A tryptophan sits on a strand of the ImmA/IrrE family metallo-endopeptidase from Halobacillus, the target here. Its broad ring belongs to a site that also includes tyrosines, a phenylalanine and several charged side chains.

The target sequence is: MFYQFTTLESHIHDLLISLSIQTPNQLAIENIAEQLNIRVYDWEHSSEAVIYKGINRIFLQKQLDREERWETFGHELGHILLHCGSQLNLPTRFVKYQEWKADNFALHFCVPTFMLLQMNLPFKKSQAITEVAFTFGVTSEFASQRLQHLEKQWLGLLADQSFSQRAYRSNQVGEKFENYE

The starting design, a helical minibinder of 67 residues, is: SKKTKSEIAFELLLLVLDLQDAPKEKKKTKEKIKKGEIDKKKGEKIIKQVEKEMKQTIKEIKELMKQ

Computed backbone of the complex, before any changes:
Amino acid sequence: MFYQFTTLESHIHDLLISLSIQTPNQLAIENIAEQLNIRVYDWEHSSEAVIYKGINRIFLQKQLDREERWETFGHELGHILLHCGSQLNLPTRFVKYQEWKADNFALHFCVPTFMLLQMNLPFKKSQAITEVAFTFGVTSEFASQRLQHLEKQWLGLLADQSFSQRAYRSNQVGEKFENYE
Amino acid sequence: SKKTKSEIAFELLLLVLDLQDAPKEKKKTKEKIKKGEIDKKKGEKIIKQVEKEMKQTIKEIKELMKQ
Repeated sequence: MFYQFTTLESHIHDLLISLSIQTPNQLAIENIAEQLNIRVYDWEHSSEAVIYKGINRIFLQKQLDREERWETFGHELGHILLHCGSQLNLPTRFVKYQEWKADNFALHFCVPTFMLLQMNLPFKKSQAITEVAFTFGVTSEFASQRLQHLEKQWLGLLADQSFSQRAYRSNQVGEKFENYE
Repeated sequence: SKKTKSEIAFELLLLVLDLQDAPKEKKKTKEKIKKGEIDKKKGEKIIKQVEKEMKQTIKEIKELMKQ
């Protein structure tokens, strides 16, 4: 297997292993929050991560569907773990960047690469999306975004392998090869 | 240094949540003692610390309300 984990994917792998979570059925908000010493509350307002007096809290908007609740937890957890800072009183431009980072964290945390790569996914994309959504308890839109990210990352690795194979064949004609890096 | 009324209200909410969580934490600790999951003396120290923190939280609420 030649898939190379990004820094984020490696950190998420190490985090989940440290929590004794290795399979998708172990991805549960209550266990994760308890082990990370994060207090989770349901409330009527928009979901939010808050750090106050050294206590990490995640407020989840009531009436989120189960899948949306899991995705939203991952998003708010991203704010806590990536140290994006309090969103209170931040300029709008920095808030958008922090939201992008939190969304990217959620995408990889809720559907971790090391678990995703162990699946025998159907060749048809629509069936693969359905299977990922069911397995990880996320919406189809979320699963589709996750698989698109995986596909783009994998296409980059395949392109790098093609360069290496062409360089190897050139070296077979008796010349030394130097890789592009 | 002057906090807005909204900032004060939000901090009060967080302090009130601490008070609501404290009885739950004591109950969980008592259940762990009963099940043998934690030593009795250790569990009683946790409960005492929670009660001390509740008193401090009440003081902080009163101070914040004066602002």

All structures and binding effects described here come from computer prediction, and none has been measured at the bench. The starting design has no reliably predicted position on the target. Each trial mutates the best binder so far, called the parent, and is compared with it.

Trial 1 makes p.Asp21Arg in the binder's first helix, and computed binding goes down. A short acidic side chain becomes a long basic one, but neither version docks convincingly, so there are no contacts to explain the drop.

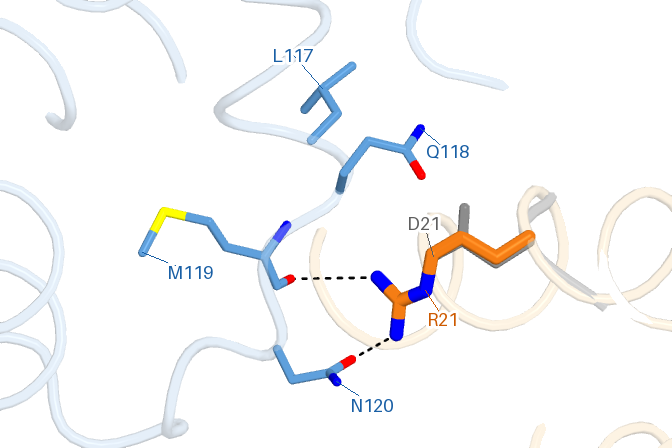
The p.Asp21Arg site with the old binder laid onto the new pose, showing the old side chain in gray, the new one in orange and target Leu117, Gln118, Met119 and Asn120 in blue. These views use one predicted model apiece and draw its polar contacts as dashes; some don't hold up in repeat predictions, and the text doesn't count them.

Trial 2 combines p.Leu13Phe + p.Glu31Arg + p.Ile58Val. Computed binding goes up, and all three mutations carry forward. The binder now takes a definite position, with its Phe13 against target Trp43 and Phe59. An aromatic ring plausibly covers these flat side chains better than leucine can. Binder Arg31, in the first helix, and Val58, in the second, make no lasting contact with the target, though this trial alone cannot divide the credit.

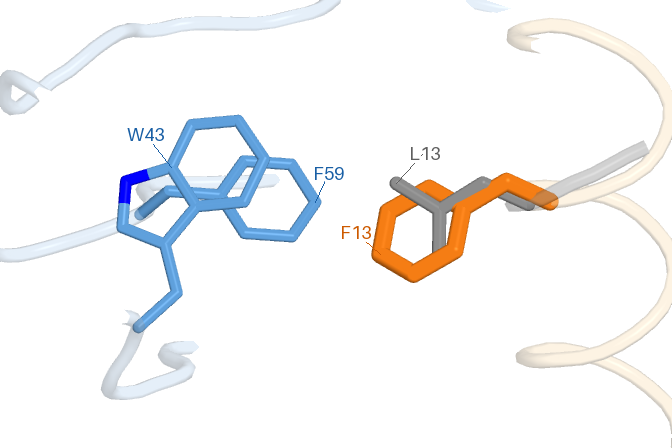
The p.Leu13Phe mutation beside target Trp43 and Phe59.

Trial 3 applies p.Phe13Leu, and computed binding falls. Without the ring on target Trp43 and Phe59, the binder's placement becomes uncertain again. Since its Arg31 and Val58 are still present, this reversal shows that Phe13 itself matters to the prediction.

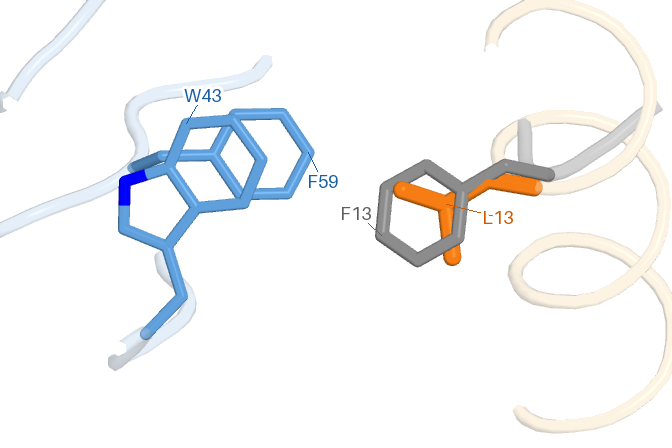
The p.Phe13Leu mutation with target Trp43 and Phe59.

In trial 4, p.Leu15Lys + p.Leu17Pro + p.Lys28Ala sends computed binding far down. In the parent, Leu15 rests on target Tyr52, Leu17 lies against target Tyr41 and Phe59, and Lys28 forms a salt bridge with target Glu34. The variant has no dependable fit. Proline lacks the backbone amide hydrogen that a helix uses for hydrogen bonding, which makes it a natural suspect, but either of the other mutations could contribute.

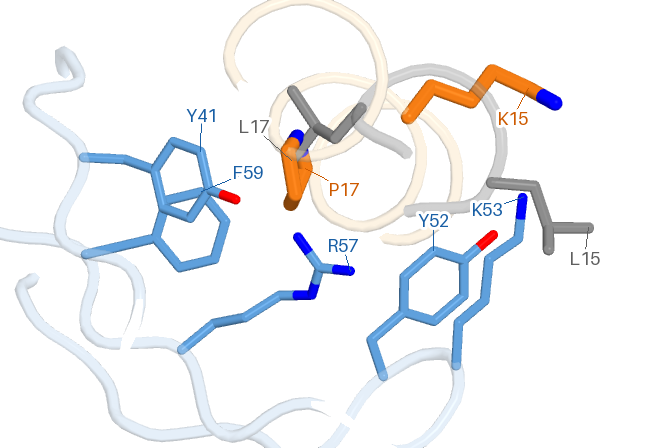
The p.Leu17Pro + p.Leu15Lys mutations near target Tyr41, Tyr52 and Phe59.

Trial 5 introduces p.Glu11Trp, and computed binding drops sharply. The parent's Glu11, in the first helix, leans on target Tyr52, whereas the variant finds no clear docking position. Tryptophan can stack well on tyrosine, but it may be too bulky for this spot.

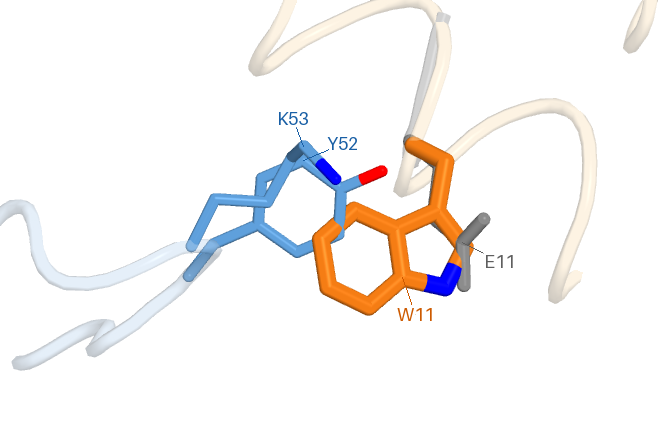
The p.Glu11Trp variant laid onto the parent's pose, with target Tyr52 and Lys53.

With p.Asp18Asn in trial 6, computed binding rises, and the variant becomes the parent. Binder Asp18, in the first helix, forms salt bridges with target Arg39 and Arg57, while the similarly sized but neutral asparagine hydrogen bonds to Arg57. Elsewhere, binder Leu17 gains packing against target Arg57, and binder Glu60 against target Lys53. A closer overall fit may outweigh the lost charge pairs, which often contribute little when exposed to water.

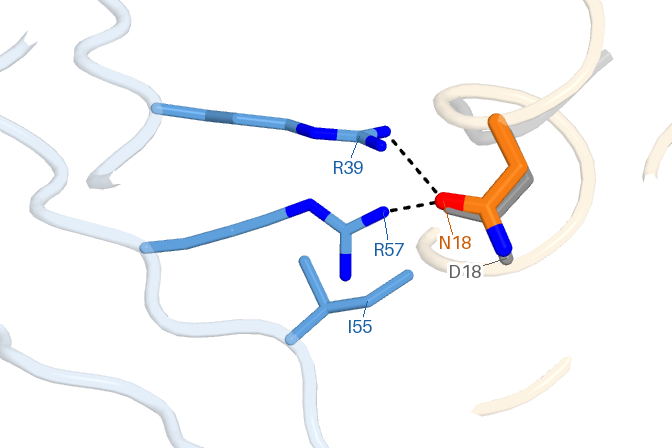
The p.Asp18Asn mutation among target Arg39, Ile55 and Arg57.

Trial 7 tests p.Leu17Trp + p.Asn18Trp + p.Asp21Leu, and computed binding goes down steeply. The parent's Leu17 fits against target Tyr41, Arg57 and Phe59, and its Asn18 hydrogen bonds to Arg57. Its Asp21 pairs with target Arg39 while touching and hydrogen bonding to target Tyr41. The variant cannot be placed reliably, perhaps because large rings crowd the surface while polar target groups lose their partners.

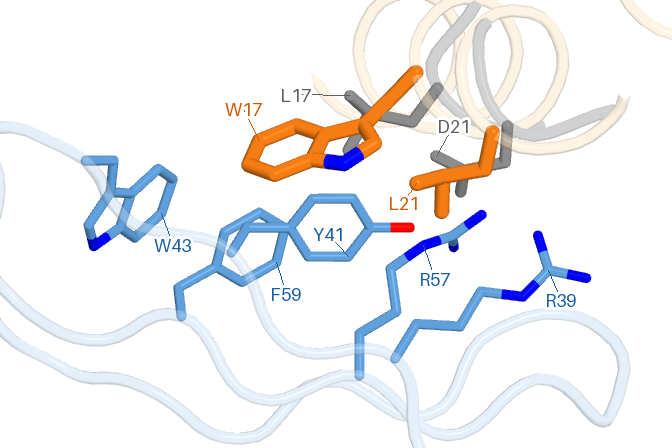
The p.Leu17Trp + p.Asp21Leu mutations laid onto the parent's pose, near target Arg39, Tyr41, Arg57 and Phe59.

Trial 8 brings p.Asn18Glu + p.Asp21Glu + p.Lys28Asn. Computed binding falls a long way, and the docking becomes uncertain. The longer glutamates may spoil the geometry with which the parent meets target Arg57, Arg39 and Tyr41, despite their complementary charge to the arginines. Neutral Asn28 also cannot keep the binder's salt bridge to target Glu34, so the cause remains open.

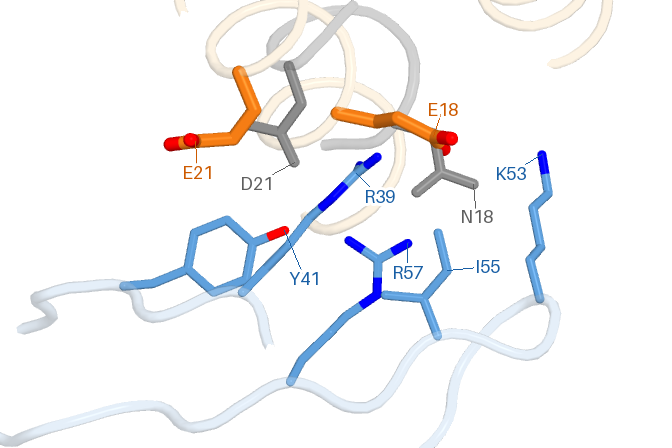
The p.Asn18Glu + p.Asp21Glu mutations with target Arg39, Tyr41 and Arg57.

Trial 9, p.Leu14Ile, lowers computed binding. Binder Leu14 is central, touching target Val50, Tyr52, Arg57 and Phe59, with a backbone hydrogen bond to Arg57. Isoleucine keeps only the packing on Tyr52 and Arg57. Binder Phe10 also shifts from target Trp43 to Tyr52, and binder Glu11 loses its hydrogen bond and packing with that tyrosine. Isoleucine is the same size as leucine but branches nearer the backbone, so shape appears to matter here.

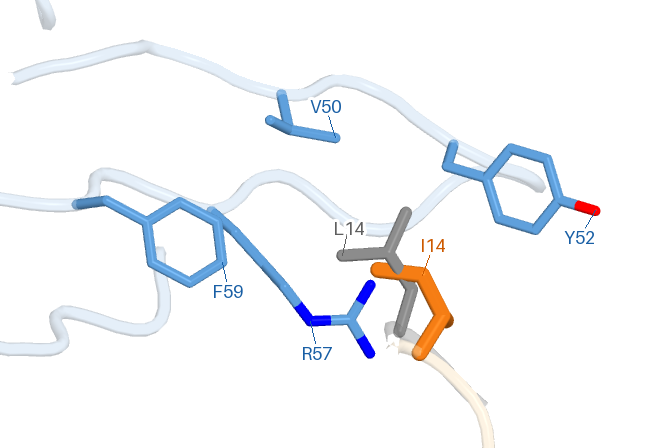
The p.Leu14Ile mutation among target Val50, Tyr52, Arg57 and Phe59.

Trial 10 makes p.Lys32Glu, and computed binding plunges. The parent's Lys32, farther along the first helix, forms a salt bridge with target Glu34. Reversing its charge probably turns attraction into repulsion, and the binder no longer settles on the target in the prediction.

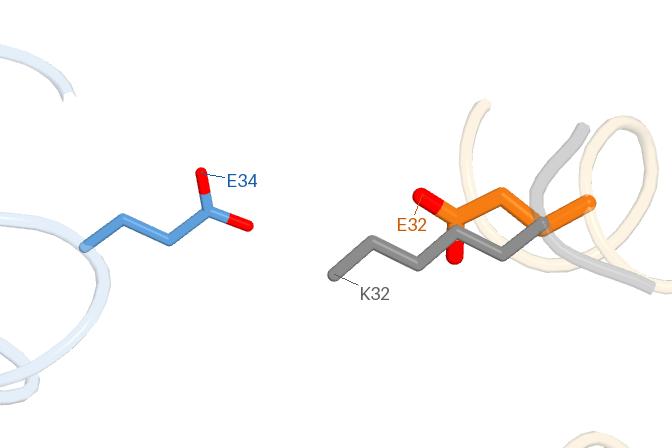
The p.Lys32Glu variant laid onto the parent's pose, beside target Glu34.

After p.Lys35Ser in trial 11, computed binding stays about level, and the parent is kept. Neither side chain engages the target consistently, which may explain why this position, about a helical turn beyond binder Lys32, tolerates losing its charge.

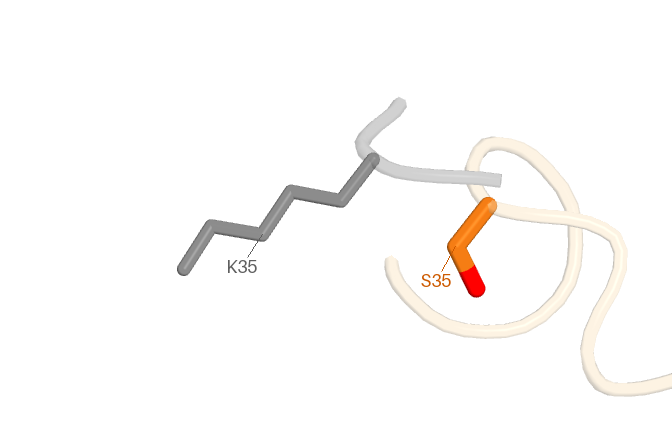
The p.Lys35Ser mutation, with no target residue close enough to draw.

Trial 12 makes p.Glu60Asp in the second helix. Computed binding goes up by a wide margin, and the mutation joins the parent. The shorter acid still touches target Lys53 but gives up the salt bridge to it. Meanwhile, target Arg39 switches its salt bridge from binder Asp21 to binder Glu53. The second helix may be sitting more favorably, although these contacts do not fully explain so large a gain.

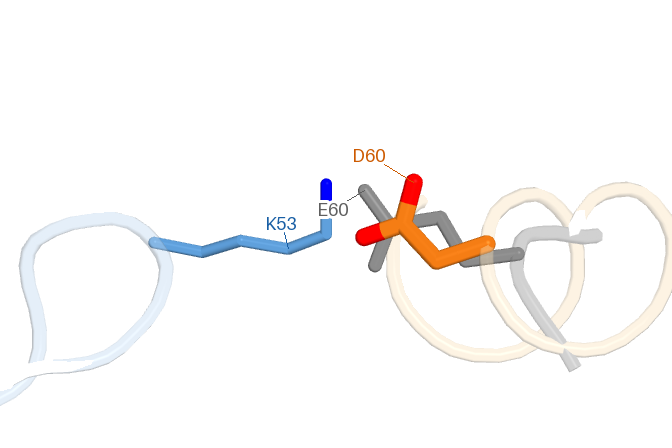
The p.Glu60Asp mutation beside target Lys53.

In trial 13, p.Phe10Val + p.Leu15Gln + p.Glu53Ile takes computed binding far down, leaving no trustworthy pose. Valine removes the ring that covers target Trp43 and Val50, glutamine replaces a nonpolar partner of target Tyr52, and isoleucine cannot pair with target Arg39. Any of these losses could be responsible.

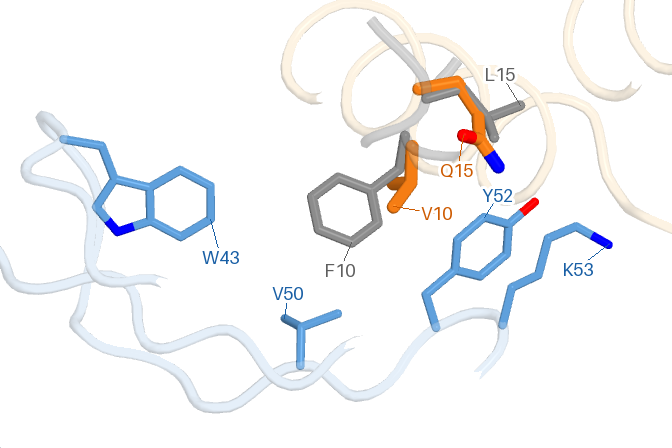
The p.Phe10Val + p.Leu15Gln mutations laid onto the parent's pose, near target Trp43, Val50 and Tyr52.

Trial 14 combines p.Glu11Asp + p.Phe13Arg + p.Leu14Gly, and computed binding drops heavily. The binder's placement is again unclear. Aspartate shortens the reach to target Tyr52, arginine brings charge to target Trp43 and Phe59, and glycine removes the central leucine side chain while probably loosening the helix. Their separate effects are unknown.

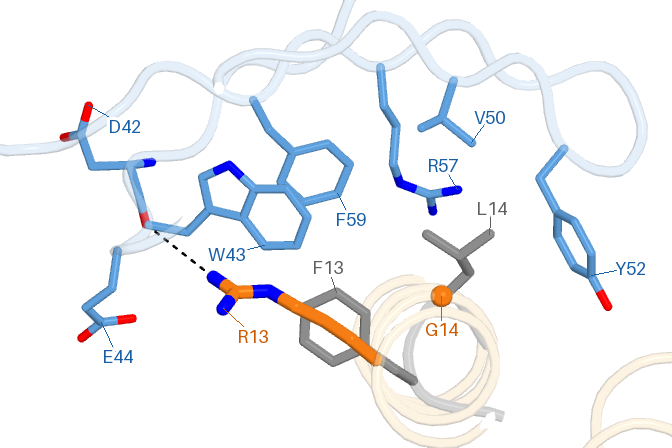
The p.Leu14Gly + p.Phe13Arg mutations with target Trp43, Val50, Tyr52, Arg57 and Phe59.

With p.Asp60Asn in trial 15, computed binding goes down sharply. The parent's Asp60 rests against target Lys53, and its neutral counterpart leaves the binder without a clear position. Attraction to the lysine may count even without a direct salt bridge. Since glutamate also does less well than aspartate, this position seems to favor short length and negative charge together.

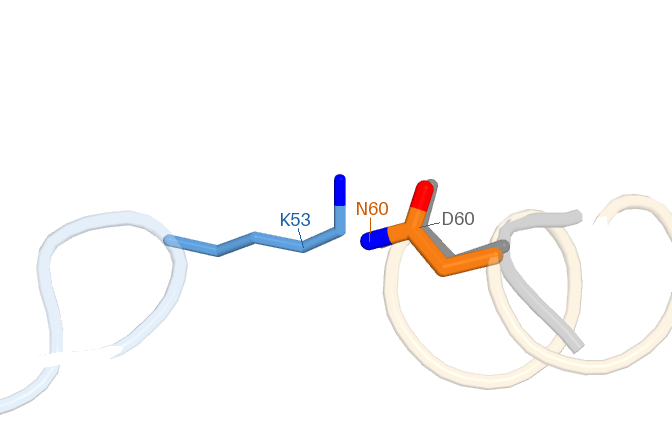
The p.Asp60Asn variant laid onto the parent's pose, beside target Lys53.

Trial 16 introduces p.Glu11Tyr, bringing a large fall in computed binding. Binder Glu11 both touches and hydrogen bonds to target Tyr52, while the variant has no convincing pose. Tyrosine can form hydrogen bonds too, so this result and the tryptophan one suggest that a bulky, rigid ring fits poorly here.

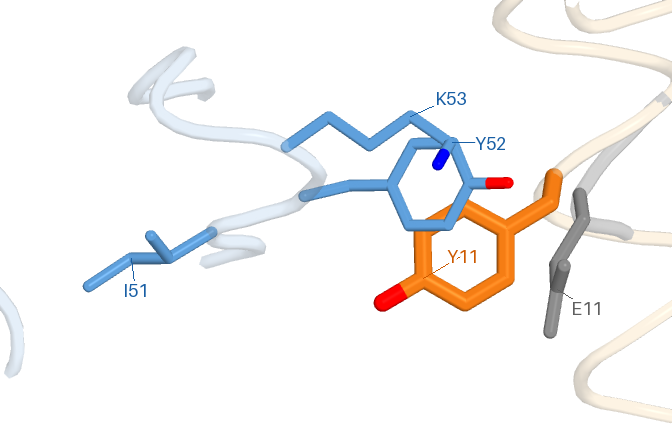
The p.Glu11Tyr variant laid onto the parent's pose, with target Ile51, Tyr52 and Lys53.

The best design overall comes from trial 12 and carries p.Leu13Phe + p.Asp18Asn + p.Glu31Arg + p.Ile58Val + p.Glu60Asp. Its computed binding is far above the start's, and its interface is predicted with confidence.

Its sequence is: SKKTKSEIAFELFLLVLNLQDAPKEKKKTKRKIKKGEIDKKKGEKIIKQVEKEMKQTVKDIKELMKQ

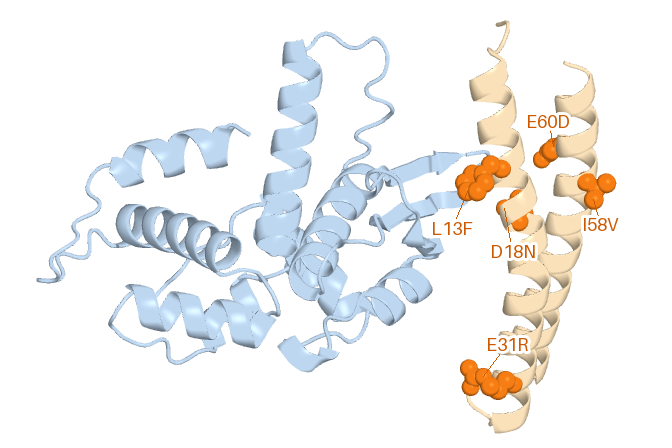
The whole final complex, with the target in pale blue, the binder in pale orange and side chains that differ from the start as orange spheres.

For this target, the predictions favor a helix that lays a closely fitted nonpolar face across the strands. Binder Phe10 and Phe13 cover target Trp43, reaching Val50 and Phe59 respectively, while binder Leu14, Leu15 and Leu17 extend the packing over target Tyr52, Arg57 and Tyr41. Single mutations support phenylalanine over leucine at position 13 and leucine over isoleucine at 14. Positions 10, 15 and 17 change only in combinations, so their preferences are less certain.

Around that face, the predictions favor modestly sized polar side chains on the binder: Glu11 for target Tyr52, neutral Asn18 for target Arg39 and Arg57, and Asp21 for target Tyr41. Complementary charges complete the interface, with binder Lys28 and Lys32 facing target Glu34, binder Glu53 facing target Arg39, and the short, acidic binder Asp60 against target Lys53. They argue against aromatic rings at binder position 11, an acid at 32 and a neutral amide at 60, and more tentatively against proline, glycine or extra bulk along the contact face of the first helix.